User: An exposed loop tyrosine, just ahead of a helix bearing two aspartates, marks this site on sex-regulated protein janus-A from Tenebrionidae. The binder is an antibody Fv, numbered sequentially along each chain.

Target: MSVIPQVADADIDPNGVFKYILIKLTCPNSDGKIEEKNIVRGYASCPYHSDINDKVTEELQNLKSAKTIRDWRTKVLGGGRINHDSEAKNIKVYGYSQGYGKADHEITVEILKKKYCDYNITWSDEGY

Starting design: VH: QITLKESGPTLVKPTQTLTLTCTVSGFSVENNNMHWIRQPPGKALEWLGVINVGDKKGYNAAFMSRLTITKDNSKNQVVLTMNNMDPVDTATYYCARSYADSYPIRYWGQGTLVTVSS VL: DIQMTQSPSSLSASVGDRVTITCKASQDVKKFLAWYQQKPGKAPKLLIYDATTRKTGVPDRFSGSGYGTDFTFTISSLQPEDIATYFCQQSITPPATFGQGTKLEIK

A model of the two together, with the target as the first chain:
């Protein structure tokens, strides 16, 4: 059963090379119990990893204001880059964030495989 | 929707310790670099220090023997403690935020004037 | 520490004038130079970062240029609401250091 179903596990741009962050999201559920999951976000419109975090903060705050979620807390676990080719169905996850550090790209790949199940998805600790 | 608000005493006697609390909303102190900056009346801004996303602290060497910056992620607060206050420390004190990966100060609190006098 | 020297220290101009303020760093700061506006009794507000990039919502009349040690901030057509003190700041290395400010007044 999916936890925190109101928030997508992955939201990334469909094409290009762009920065991404891996985030631990914590929310109370309808019973008030604390649920948590990791989410992936990456956008070409975000020149800094912190721009992505601001965009995610706005997403979560909008959901809270609409009462779709009761509350939220996030911790950025690290960042990197994604090379996404939707025509070739390839995703490469690599690099790091200077401010947030390197994300565990294996976790990111496992999240992306659930949404992009027909893709070739790889990761590397190399690069920036 | 993003706010930073400094709170604490506005009058302090020489030799006393100043404690200021910055309470924020609209973002998490845990995911941002948080700064303290002051401005003496009619003078330039002086950077005091930062606490970063990894809880590493950096202080301006001119003040570091007297400064402590801490944060409480659960309360969304950052605290400045400055020992042995002197009348030359009279200034408006600002809490401020920068990105984890970009150093310009993107958001400033309203500031609080702290007067140090007998 | 990197010293930031602004010029001029004060400036008086008419509405519609082009205003130019310069900032010189004591060491190479590459593009990592920011400009702030501080209106009387208010906190500073970021206008430009990375020497040339306007923050979202900043009017087009504000611009910045330069690289390395010499930087310029320009208001292309001065408006009454632009009365303020303007500061530069290097953002390359701690401690963050600020220019002494340029007080801008309308004639």
């Amino acid at each position: 059963m999916s936890v925190i179903p109101q928030v997508a596990d992955a939201d990334i741009d469909p094409n290009g090379v762009f920065k991404y962050i891996l985030i631990k999201l914590t929310c109370p559920n309808s019973d008030g119990k604390i649920e948590e999951k990791n989410i992936v976000r990456g956008y070409a419109s975000c020149p800094y990893h912190s721009d992505i975090n601001d965009k995610v903060t706005e997403e979560l705050q909008n959901l809270k204001s609409a009462k779709t979620i009761r509350d939220w807390r996030t911790k950025v676990l690290g960042g990197g880059r994604i090379n996404h080719d939707s025509e070739a169905k390839n995703i490469k996850v690599y690099g790091y964030s200077q401010g947030y550090g390197k994300a565990d790209h294996e976790i990111t790949v496992e999240i992306l495989k659930k949404k992009y199940c027909d893709y070739n998805i790889t990761w590397s600790d190399e690069g920036y | 929707q993003i706010t930073l608000k400094e709170s604490g005493p506005t009058l302090v006697k020489p030799t006393q310790t100043l404690t200021l609390t910055c309470t924020v909303s609209g973002f998490s102190v845990e995911n941002n670099n948080m700064h303290w900056i002051r401005q003496p009346p009619g003078k330039a801004l002086e950077w005091l220090g930062v606490i970063n996303v990894g809880d590493k602290k950096g202080y301006n060497a001119a003040f570091m023997s007297r400064l402590t910056i801490t944060k409480d992620n659960s309360k969304n607060q950052v605290v400045l403690t400055m020992n042995n206050m002197d009348p030359v420390d009279t200034a408006t004190y600002y809490c401020a935020r920068s990105y984890a990966d970009s150093y310009p100060i993107r958001y400033w609190g309203q500031g609080t004037l702290v007067t140090v006098s007998s | 520490d990197i010293q930031m020297t602004q010029s001029p220290s004060s400036l008086s101009a008419s509405v519609g004038d082009r205003v130019t303020i310069t900032c010189k760093a004591s060491q190479d700061v590459k593009k990592f130079l920011a400009w702030y506006q501080q209106k009387p009794g208010k906190a500073p507000k970021l206008l430009i970062y990375d020497a040339t990039t306007r923050k979202t919502g900043v009017p087009d009349r504000f611009s910045g240029s330069g690289y390395g040690t010499d930087f310029t901030f320009t208001i292309s057509s001065l408006q009454p609401e632009d009365i303020a003190t303007y500061f530069c700041q290097q953002s390359i290395t701690p401690p963050a250091t600020f220019g002494q400010g340029t007080k801008l007044e309308i004639k």

How does the antibody sit?

Reply: All structures here are predicted, and each outcome comes from comparing computed interface scores, not from measurement. The third heavy-chain loop lies against target Y48 through D54, where heavy-chain R97 forms a salt bridge with target D54. The first loop meets the target strand from R73 to V76, and the second reaches target Y100. Each step starts from the best design so far, the template.

User: Heavy-chain D101 rests against target Y48 and H49, hydrogen bonding to the H49 and S50 backbone and the S50 side chain. What does D101E do?

Reply: It is expected to reduce affinity greatly. The glutamate makes only a hydrogen bond to target H49. Heavy-chain Y99 loses target D51 and heavy-chain A100 loses target S50, although heavy-chain R106 gains a salt bridge to target D51. In this background, the extra length probably shifts the loop.

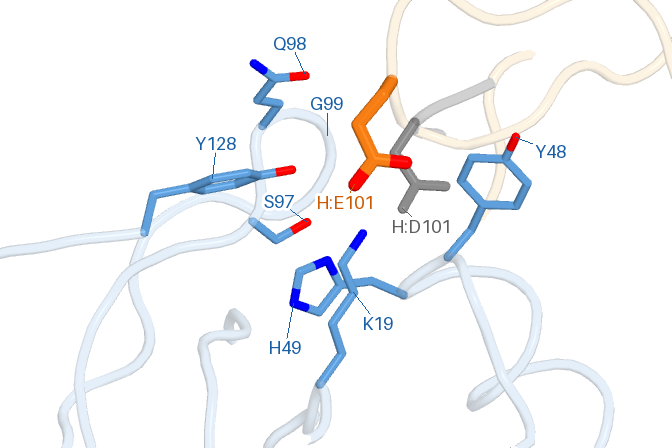
Heavy-chain D101E near target Y48 and H49, with the old side chain gray, the new one orange and target residues blue. Only one of the repeated predictions is pictured each time, with dashes for its possible hydrogen bonds; the description keeps to bonds found in a majority of the models.

User: What about heavy-chain F27N, Y99K and S102F? F27 grazes target T57, and S102 leans on target Y48. Y99 lies against target Y48, S50, D51 and D54, hydrogen bonding to both aspartates.

Reply: The variant is far inferior by the score. The lysine forms salt bridges with both aspartates but misses target Y48, which the new phenylalanine touches. Bonds to target S50, K75 and Y100 disappear elsewhere. Charge pairing may be a poor substitute for tyrosine's broad ring, though no replacement is isolated.

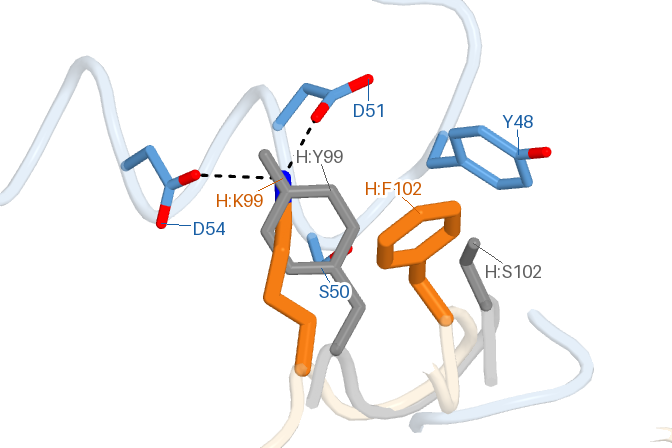
Heavy-chain Y99K and S102F with target Y48, S50, D51 and D54.

User: And heavy-chain S102N alone, changing that serine beside target Y48?

Reply: This is expected to reduce affinity sharply. The antibody cannot be placed reliably, so contacts offer no explanation.

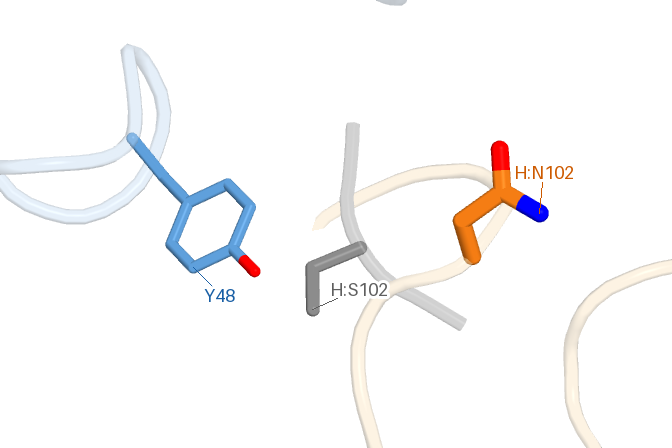
Heavy-chain S102N beside target Y48, laid onto the template's pose.

User: Suppose heavy-chain E30D and S102R accompany light-chain D50R. E30 forms salt bridges with target R73 and K75, while the other two contact target Y48, D50 through a hydrogen bond.

Reply: By the score, that is far inferior, and the starting design remains the template. No dependable binding arrangement emerges. Two bulky arginines might crowd target Y48, but that is conjecture.

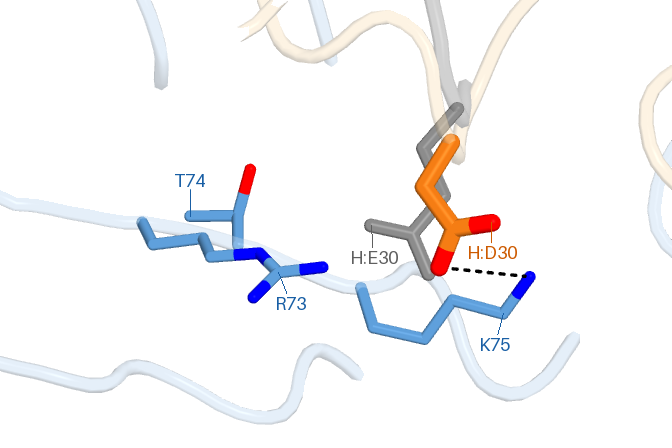
Heavy-chain E30D with target R73, T74 and K75.

User: Heavy-chain G54 has no steady target contact. How does G54K fare?

Reply: It is expected to enhance affinity, and this variant becomes the template. The lysine brushes target G99, Y100 and G101. Its reach may extend the interface's edge, although such light contact explains little.

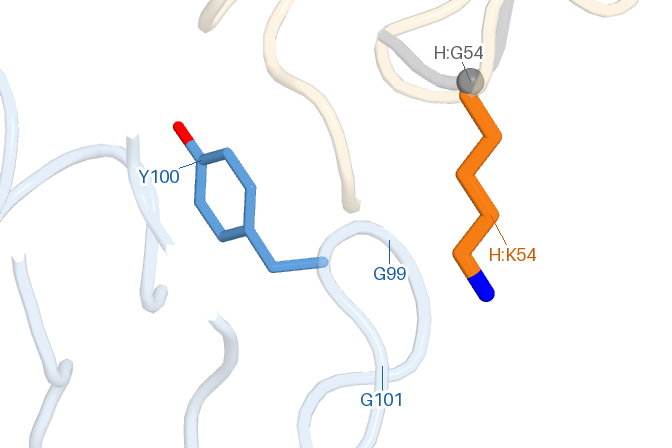
Heavy-chain G54K beside target G99, Y100 and G101.

User: The next step combines heavy-chain S28Q and D101E with light-chain A96V. S28 skims target W72 and T74, D101 contacts target Y48, H49 and S50, and A96 has no regular partner.

Reply: The combination is superior by the score, so all three enter the template. Heavy-chain Q28 lies along target W72, R73 and T74 and hydrogen bonds to the T74 backbone, plausibly because its longer arm brings an amide to the strand. Heavy-chain E101 now bonds to the target H49 and S50 backbone, so its fit seems to depend on context. Light-chain V96 makes no steady contact, and heavy-chain S102 comes off target Y48.

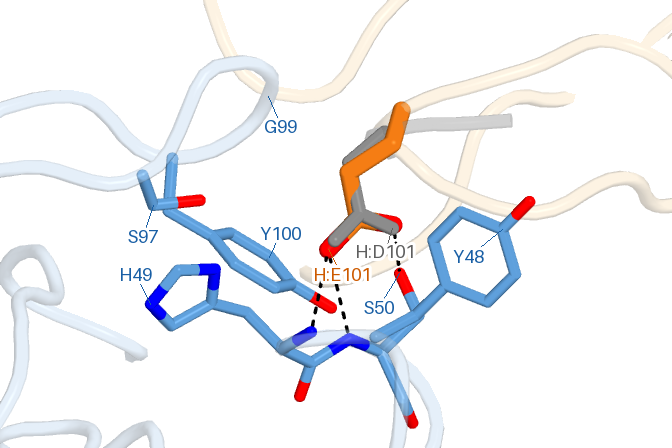
Heavy-chain D101E with target Y48, H49 and S50.

User: What follows from heavy-chain F27V and E30D plus light-chain D50T? The old residues respectively graze target T57, pair with target R73 and K75, and hydrogen bond to target Y48.

Reply: Together they are expected to reduce affinity greatly. Heavy-chain D30 keeps target K75 but loses R73, while heavy-chain V27 and light-chain T50 only brush target D54 and Y48, respectively. Heavy-chain A100 and E101 lose their bonds to target S50. Shorter side chains may loosen several anchors at once, despite new contacts with target T74 and Y48 elsewhere.

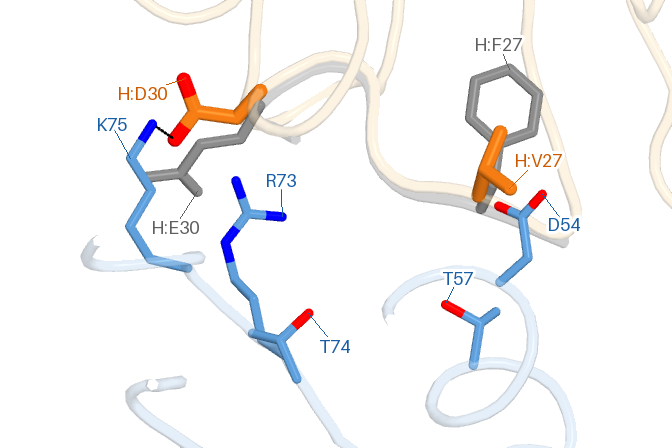
Heavy-chain E30D and F27V with target D54, T57, R73 and K75.

User: Consider heavy-chain Q28S, G58N and P104I. Only Q28 holds the target, along W72 to T74.

Reply: The score is essentially unchanged, and the template stays. The serine loses the backbone bond and merely skims target W72 and T74. The other two make no lasting contact, so the interface does not show why the result is level.

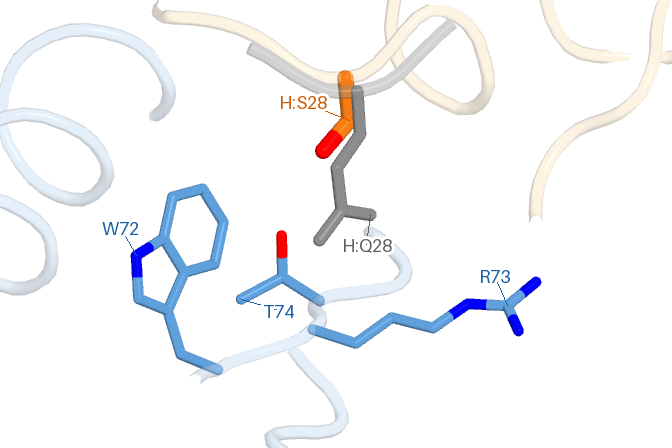
Heavy-chain Q28S with target W72, R73 and T74.

User: How about heavy-chain V53H and Y99W with light-chain D50Y? V53 rests on target Y100, Y99 covers target Y48, S50 and D51, and D50 bonds to target Y48.

Reply: This set is far inferior by the score, with no trustworthy placement. All three side chains grow, so crowding is plausible, but the blame cannot be assigned.

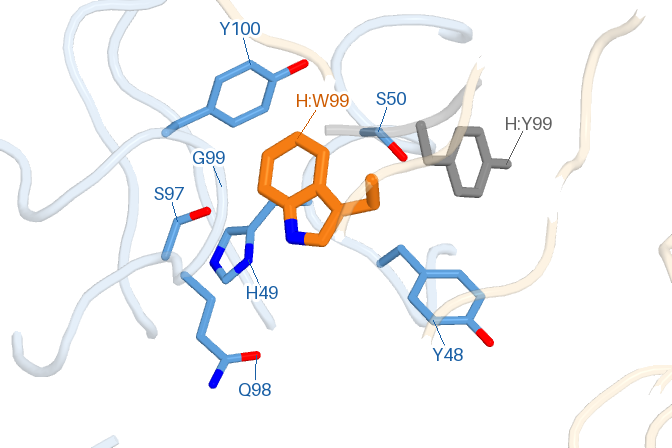
Heavy-chain Y99W with target Y48, H49, S50 and Y100.

User: And heavy-chain Y99W with N32G and A100R? N32 lightly touches target N53. A100 sits against target G99 and Y100, its backbone bonded to target S50.

Reply: These are expected to reduce affinity steeply, and the complex is again too uncertain to read. Arginine may not fit where alanine does, or the tryptophan shared with the previous step may be responsible.

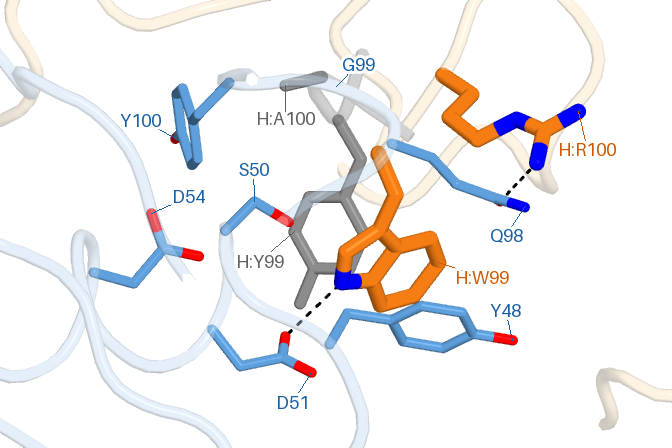
Heavy-chain Y99W and A100R with target Y48, S50, D51, G99 and Y100.

User: Take heavy-chain D55G and E101D with light-chain F32Y. D55 has no stable contact, E101 engages target Y48 to S50, and F32 grazes target Y48.

Reply: Predicted affinity is about the same, so the template is kept. The aspartate preserves the hydrogen bonds to target H49 and S50, suggesting that either acid can serve here. Neither of the other new residues holds the target. Elsewhere, contacts with target Y48, R73 and T74 appear, while packing on W72 is lost.

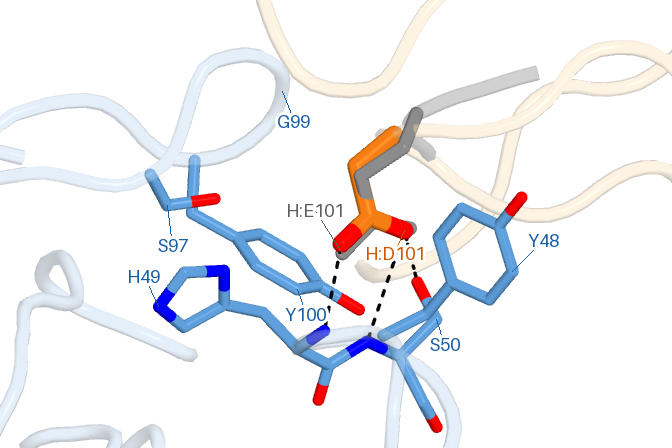
Heavy-chain E101D with target Y48, H49 and S50.

User: What if heavy-chain E101D comes with Q28D and V53A, changing the residues on the target's W72 to T74 stretch and Y100?

Reply: The result is far inferior by the score. Heavy-chain D28 bonds to target T74 but leaves W72, heavy-chain A53 still meets target Y100, and heavy-chain D101 keeps its hydrogen bonds. Thinner packing on the aromatic rings may contribute, but the contacts do not clearly explain so large a drop.

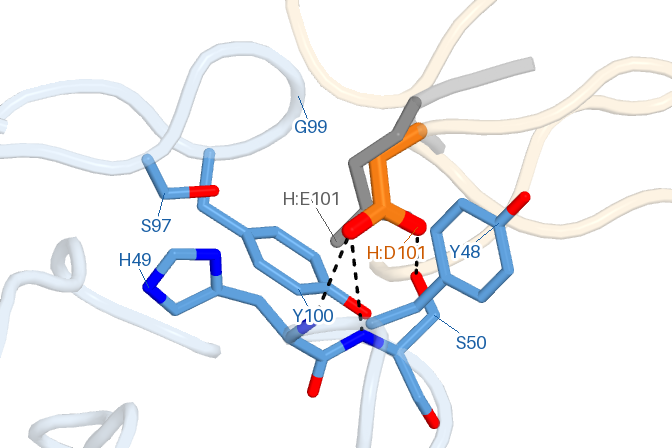
Heavy-chain E101D near target Y48, H49, S50 and Y100.

User: What does heavy-chain Q28S do alone, given the glutamine's contacts with target W72, R73 and T74?

Reply: It is expected to reduce affinity. Serine scarcely reaches target W72 and T74, which supports a role for glutamine's packing and backbone bond. Since the same replacement is neutral alongside heavy-chain G58N and P104I, that pair probably compensates.

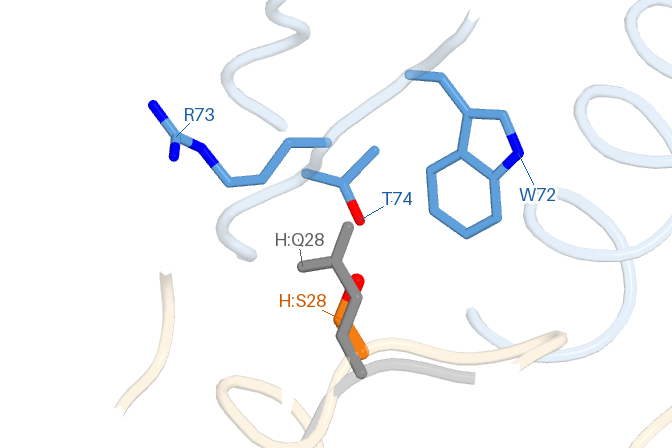
Heavy-chain Q28S beside target W72, R73 and T74.

User: How do heavy-chain G58N and P104I fare with light-chain Y49I? None of the old residues steadily touches the target.

Reply: They are superior by the score and join the template. Light-chain I49 brushes target Y48, while the other two still lack steady contact. The backbone of heavy-chain N73 gains a bond to target R73, and heavy-chain E101 comes off target Y48. The benefit may be indirect, perhaps through loop shape.

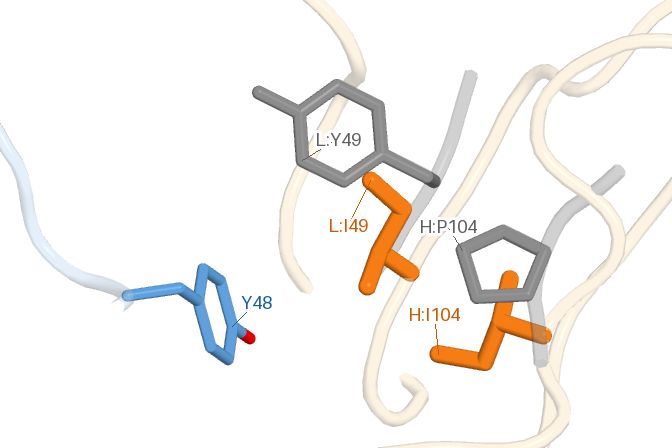
Light-chain Y49I and heavy-chain P104I with target Y48.

User: Which design ranks highest overall?

Reply: This last template, which is far superior to the start by the score and has a confidently predicted interface. It carries heavy-chain S28Q, G54K, G58N, D101E and P104I, with light-chain Y49I and A96V.

Final design: VH: QITLKESGPTLVKPTQTLTLTCTVSGFQVENNNMHWIRQPPGKALEWLGVINVKDKKNYNAAFMSRLTITKDNSKNQVVLTMNNMDPVDTATYYCARSYAESYIIRYWGQGTLVTVSS VL: DIQMTQSPSSLSASVGDRVTITCKASQDVKKFLAWYQQKPGKAPKLLIIDATTRKTGVPDRFSGSGYGTDFTFTISSLQPEDIATYFCQQSITPPVTFGQGTKLEIK

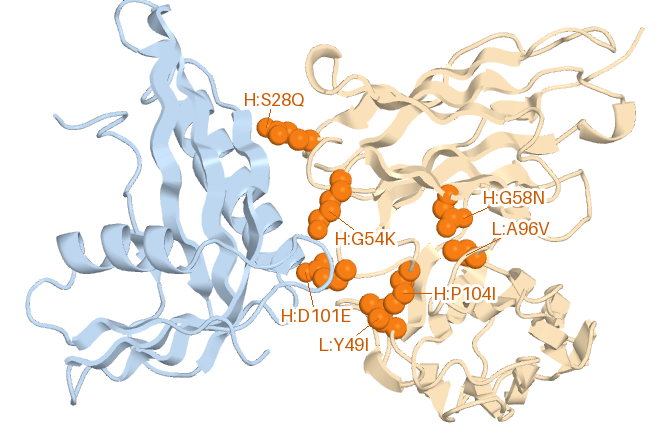
The final complex, with the target pale blue, the binder pale orange and side chains differing from the start as orange spheres.

User: What does this target want from a binder?

Reply: Along the target strand, the predictions favor polar side chains with reach: glutamine at heavy-chain 28 and, less certainly, glutamate at 30. Near target Y100, they favor lysine at heavy-chain 54 and keeping valine at 53. Around target Y48 and the helix, they favor tyrosine at heavy-chain 99, small residues at 100 and 102, and an acid at 101 that can reach the target backbone, supported by light-chain D50. Heavy-chain N31 and R97 also carry the modelled interface, bonding to the target strand and D54 respectively, though neither is varied.

The predictions disfavor asparagine at heavy-chain 102 and shifts that break the hydrogen bonds to target S50. On the weaker evidence of combined replacements, they also argue against lysine or tryptophan at heavy-chain 99, and against bulky residues at heavy-chain 100 and 102 or light-chain 50.